Target, a response regulatory domain-containing protein: MLISNMIRRIHVLEDDSDIRDVIEYLLKDEGYELQLSSSFSELKSKLKDSLPDLFLVDVMLPDGNGIEICTDLKNDMFTKHIPVIVMSANPRSKELSTQASADDYISKPFDVDDVVKRIDQLLDKKGTKANPGSTANEIA

Starting design, an 83-residue minibinder: GEYRREVRKLRAELASLEPLPDEERFRAFQAVLARWRAEVASTPDPGARRIAHLVSLQAKLEFRHFLKEAGKRARARAGLPPQ

This is the structural model for those sequences.
Amino acid sequence: MLISNMIRRIHVLEDDSDIRDVIEYLLKDEGYELQLSSSFSELKSKLKDSLPDLFLVDVMLPDGNGIEICTDLKNDMFTKHIPVIVMSANPRSKELSTQASADDYISKPFDVDDVVKRIDQLLDKKGTKANPGSTANEIA
Amino acid sequence: GEYRREVRKLRAELASLEPLPDEERFRAFQAVLARWRAEVASTPDPGARRIAHLVSLQAKLEFRHFLKEAGKRARARAGLPPQ
């Protein structure tokens, strides 16, 4: 049974404005709510207000490394259960993201259908898990 | 939706360029970029214009990837280490 009226929130951490624009439109068109950050410090600031249902994190950031950020998220009691997808143009990042316990990986340039599919799969899986506790913990 | 359909058309067009040598593919790729930028400029409907703009951004991202991969191939042909 699907709970089709729950709006899921995705936090996108990406410093390239063209990529942010494409991802924002793509995912909003699919019915997701977006939080956008262009830096790790901006992500941390926004997490004080609310938690997303999924993180989409670029590896190359002006003030950090998305793989290390993924490790931090997976070691934090409040975020460790939130799926993390790592994005990168560097294929070496795929192995490192797996070692950091990322839930999935997207190569850039991305296939927009693949992005939607991977997010849908993780949120459908986490959706059955997220309903009882995750919504109550999202502080919004 | 319409955006994903337009991106699929873009990617099919770019895939048709893959058999070309890099120099020819570079020129053909630039023509694709120019067409999508012209599509933005010539589309009066704001919704359709925004979709054309986003497709042009996707094309720009694909072009940056092509340039990086072509550079790797040129370095390999010259016997240089990868960057």

The site spanned two stretches of the target. One ran from loop residue D16 into a helix on which I19, V22, Y25 and L26 formed a hydrophobic patch among the acidic D18, D21, D29 and E30. The other comprised the loop from K108 to D111 and the helical residues V112, D113 and V116. The binder met this surface with its first and third helices.

All structures and outcomes were computed, and none was measured in an experiment. Each step mutated the best design so far, called the parent, and was compared with it. Mutations always refer to the binder.

## Step 1: L61->M

L61->M, in helix 3, was predicted to strengthen binding. Leucine had rested against target I19 alone, whereas methionine also reached D18 and V22. Its flexible, unbranched side chain probably fitted this part of the target helix more easily. The mutation was carried forward.

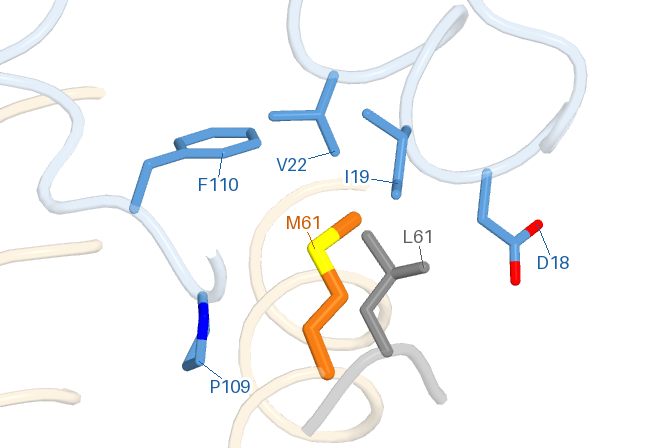
L61->M beside target D18, I19, V22, P109 and F110, with the old side chain in gray, the new one in orange and target residues in blue. These views use one predicted model apiece and draw its polar contacts as dashes; a bond that most other predictions lack is treated as absent in the text.

## Step 2: M61->R

With M61->R, predicted binding dropped sharply. Methionine had lain against target D18, I19 and V22, but the arginine variant could not be placed reliably. Despite the acids nearby, a large charged group may have been costly to bury beside I19.

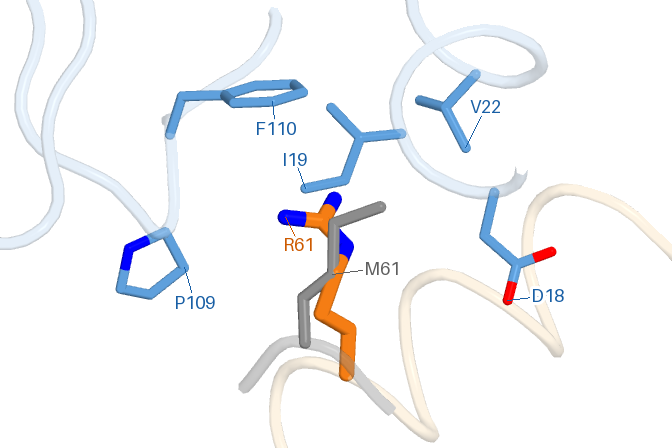
M61->R with target D18, I19, V22, P109 and F110.

## Step 3: Y3->W

After Y3->W, in helix 1, the modelled interface was much less stable. Tyrosine had covered target V22, Y25 and L26, and no dependable binding mode emerged with tryptophan. The larger ring system may have been too bulky for this patch, although it is hydrophobic.

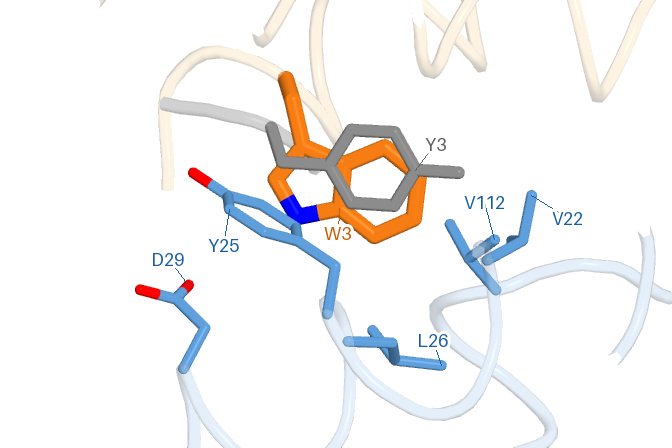
Y3->W with target V22, Y25, L26, D29 and V112.

## Step 4: L54->R

L54->R, in helix 3, was predicted to weaken binding greatly. Leucine had sat against target D21, V22 and Y25. The variant adopted a different pose, in which arginine touched target L26 and formed salt bridges with D29, E30 and D113. The original arrangement probably needed a nonpolar residue here, and the new charge pairs did not make up for its loss.

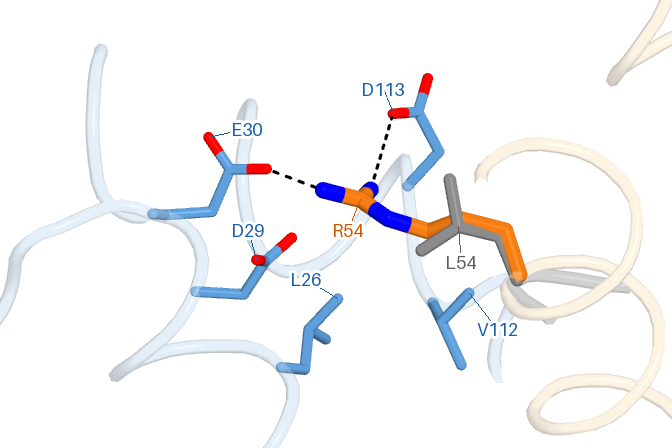
L54->R with target L26, D29, E30, V112 and D113, the parent being superimposed on the new pose.

## Step 5: I51->V

Computed binding fell with I51->V, in helix 3. Isoleucine had packed against target Y25, which valine, shorter by one carbon, only grazed. Binder M61 also lost its contact with target D18. The extra reach of isoleucine appeared to help cover the tyrosine ring.

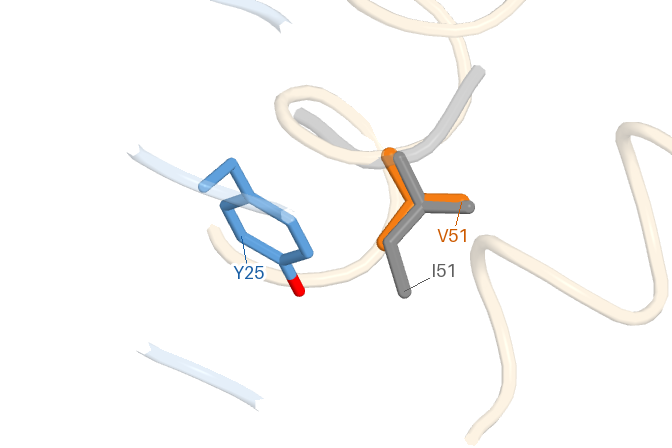
I51->V with target Y25.

## Step 6: R4->F

The interface after R4->F, in helix 1, was predicted to be far less stable. Arginine had lain along target L26, D113 and V116 while forming salt bridges with E30 and D113. The variant had no trustworthy pose. Phenylalanine offers nonpolar surface but cannot pair with acids, which may explain the loss.

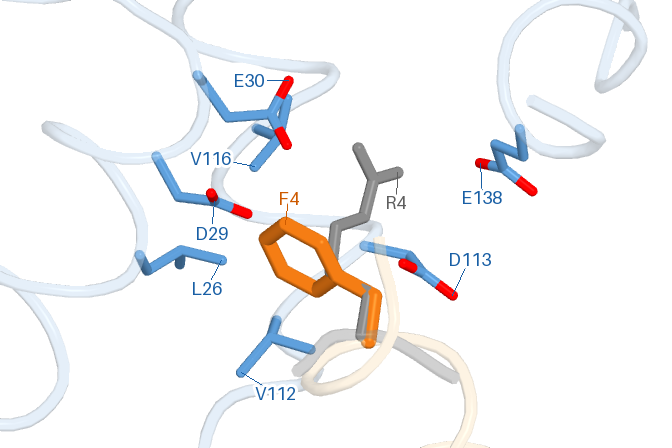
R4->F superimposed on the parent's pose, with nearby target residues including L26, E30, D113 and V116.

## Step 7: Y3->L

Y3->L strengthened predicted binding. Leucine kept the contacts with target Y25 and L26 and gave up the one with V22, so added contact did not explain the gain. Together with the tryptophan result, this suggested that a smaller hydrophobic side chain fitted better than an aromatic one. The variant, carrying L3 and M61, became the parent.

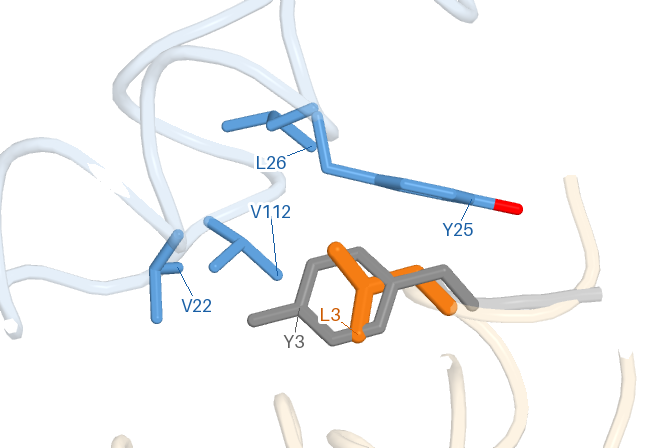
Y3->L with target V22, Y25, L26 and V112.

## Step 8: R11->P

Given R11->P, in helix 1, expected binding fell steeply. Arginine had leaned on target D111, whereas the proline variant could not be positioned with confidence. Proline lacks the backbone hydrogen bond donor that a helix relies on, so distortion of helix 1 may have mattered more than the missing side chain.

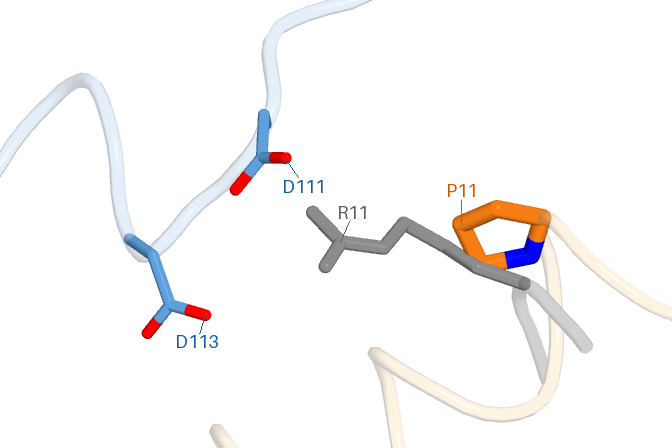
R11->P with target D111 and D113.

## Step 9: R50->Q

After R50->Q, in helix 3, the modelled interface was about as stable as before. Glutamine lay against target Y25 as arginine had, suggesting that this contact did not require a positive charge. The parent kept R50.

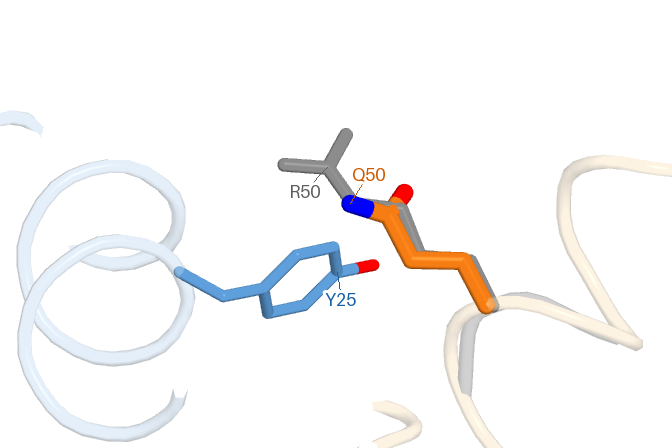
R50->Q with target Y25.

## Step 10: A12->K

A12->K, in helix 1, left predicted binding essentially unchanged. Neither residue made lasting contact with the target, so the added charge was presumably too far from the acidic site to help. The mutation was not retained.

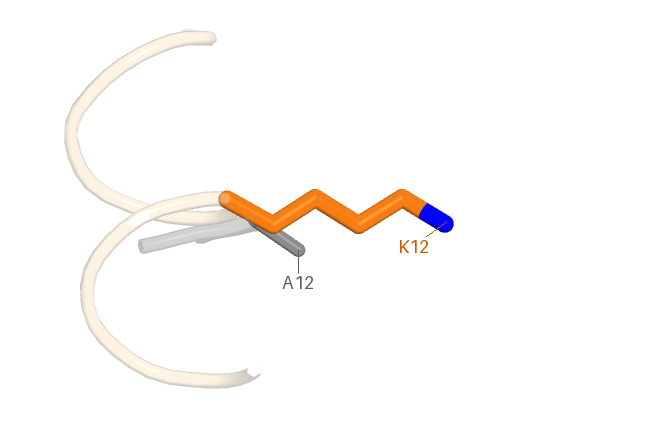
A12->K, with no target residue near enough to be drawn.

## Step 11: R4->K/R50->F/I51->M/L57->V

Computed binding dropped sharply with R4->K/R50->F/I51->M/L57->V. At position 4, lysine kept the contact with target L26 and the salt bridge to E30 and reached V112, but lost V116 and the bridge to D113. In helix 3, F50 and M51 both stayed on target Y25, with F50 adding D21. V57 added target I19 to leucine's contacts with D18 and V22.

Elsewhere, binder H53 gained a hydrogen bond to target D21, binder K68 gained one to the backbone of target A89, and binder M61 left target V22. Losing the bridge to D113 was a plausible cause of the decline, but no single mutation could be held responsible. None was kept.

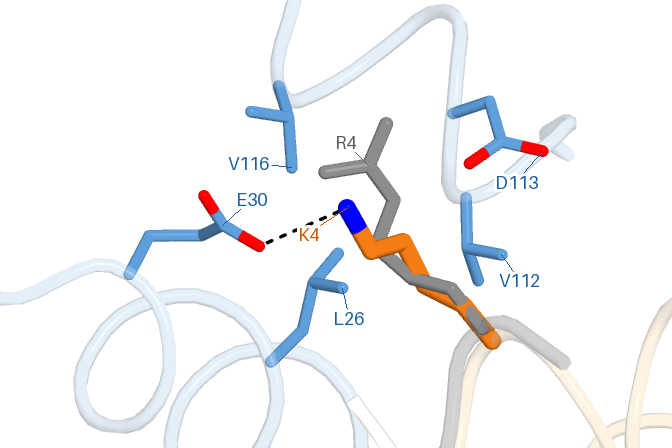
R4->K with target L26, E30, V112, D113 and V116.

## Step 12: M61->H

M61->H gave a less stable predicted interface. In this parent, methionine touched target D18, I19, V22 and F110. Histidine kept I19 and F110 but exchanged D18 and V22 for the loop residues K108 and P109. Its rigid ring may have been less able to follow the surface of the target helix.

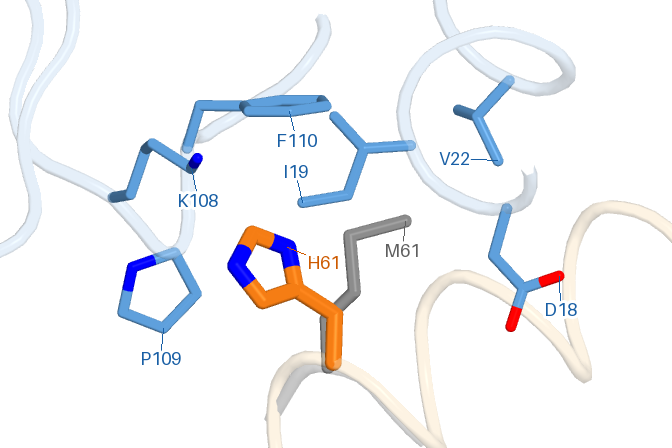
M61->H with target D18, I19, V22, K108, P109 and F110.

## Step 13: M61->Q

M61->Q was predicted to leave binding about the same. Of methionine's contacts, glutamine retained only target I19, while binder Q58 gained a contact with target V22. Across the residues tried at position 61, an uncharged, flexible, unbranched side chain seemed to matter more than the extent of contact. The parent kept M61.

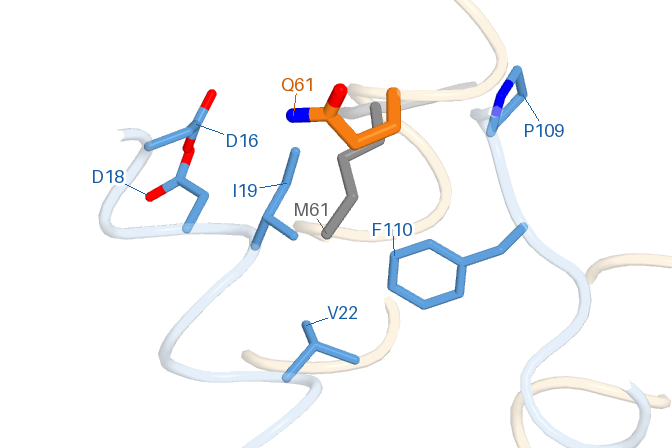
M61->Q with target D16, D18, I19, V22, P109 and F110.

## Step 14: R8->N

With R8->N, in helix 1, modelled binding declined. The salt bridge to target D113 gave way to a hydrogen bond, and a new hydrogen bond from binder R11 to the backbone of target F110 did not compensate. A long, positively charged side chain appeared to suit D113 better than a short neutral one.

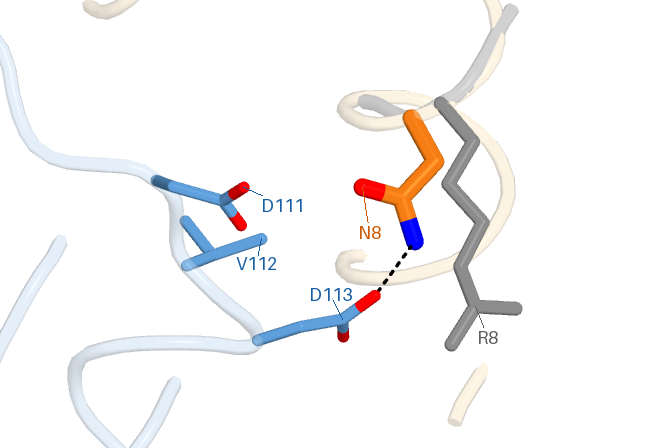
R8->N with target D111, V112 and D113.

## Step 15: V7->I/H53->L/L57->K/Q58->Y

After V7->I/H53->L/L57->K/Q58->Y, the interface was predicted to be more stable. In helix 1, I7 touched target V112 as valine had. In helix 3, position 53 had no persistent target contact before or after. K57 gave up leucine's contact with target V22, stayed against D18, and formed salt bridges with D18 and D21. Y58 preserved glutamine's hydrogen bond to the backbone of target F110 and added packing against V22 and F110.

Binder M61 meanwhile exchanged target V22 for P109, binder L3 lost target L26, and binder R50 lost target Y25. Charge pairing by K57 and hydrophobic cover by Y58 could account for the gain, but no mutation was tested alone. All four were carried forward.

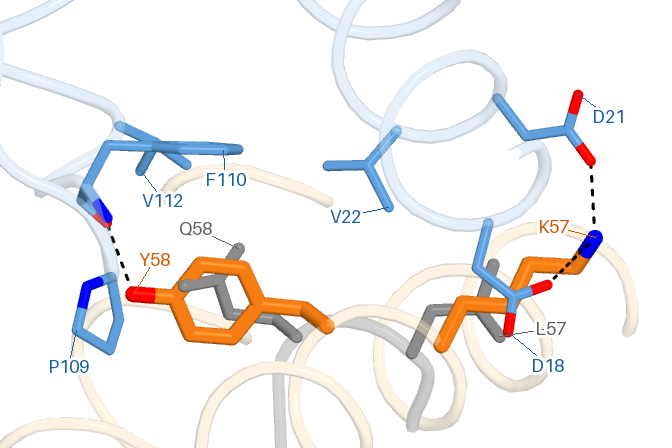
L57->K/Q58->Y with target D18, D21, V22, P109, F110 and V112.

## Step 16: L3->K

L3->K greatly weakened predicted binding. Lysine kept leucine's contact with target Y25 and added a salt bridge to D29, but binder I51 lost target Y25 and binder L54 lost target D21. A charge here may have disturbed the neighboring packing, at a greater cost than the bridge repaid.

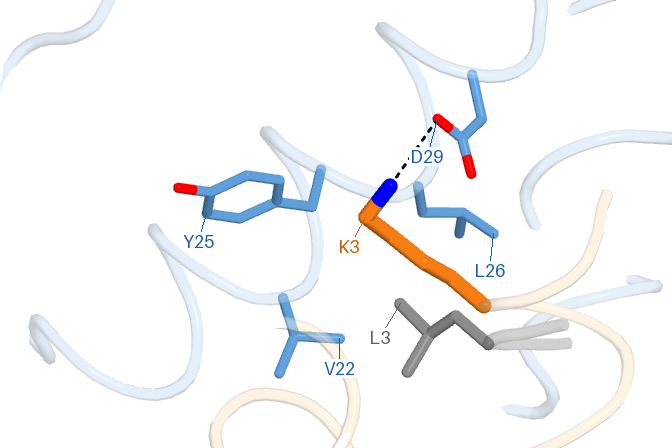
L3->K with target V22, Y25, L26 and D29.

## Final design and target preferences

The best design came from step 15 and carried Y3->L/V7->I/H53->L/L57->K/Q58->Y/L61->M. It was predicted to bind far better than the starting design, and its interface was modelled with confidence.

Final sequence: GELRREIRKLRAELASLEPLPDEERFRAFQAVLARWRAEVASTPDPGARRIALLVSKYAKMEFRHFLKEAGKRARARAGLPPQ

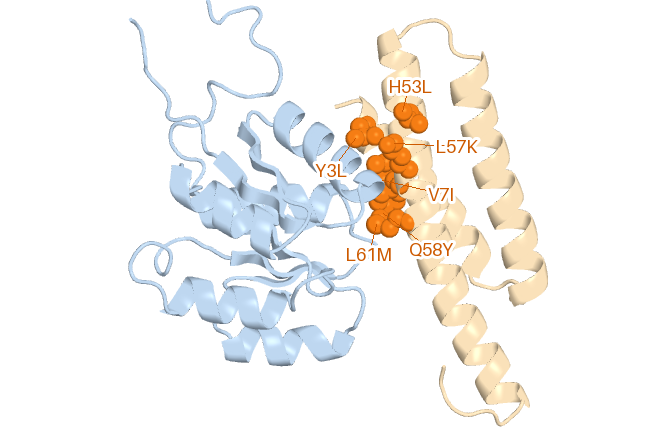
The final complex, with the target in pale blue, the binder in pale orange and side chains that differ from the start as orange spheres.

The predictions favored a binder that covered the target's hydrophobic patch with closely fitting side chains. Leucine at binder positions 3 and 54 and isoleucine at 51 gathered around target Y25. A flexible, uncharged residue at 61, methionine or glutamine, suited target I19. Binder Y58 against target V22 and F110, and binder I7 against target V112, were supported only as part of a combination.

Around this core, the predictions favored positive charges facing the target's acids, notably binder R4 with target E30 and D113, and binder R8 with target D113. Binder K57, K60 and R64 met the cluster of target D16, D18 and D21, although their separate contributions were untested. Binder positions 12 and 50 tolerated the single mutations tried.

The predictions disfavored positive charge at binder positions 3, 54 and 61, even where new salt bridges formed. They also argued against tryptophan at 3, phenylalanine at 4, histidine at 61, shorter side chains at 8 and 51, and proline at 11 within helix 1.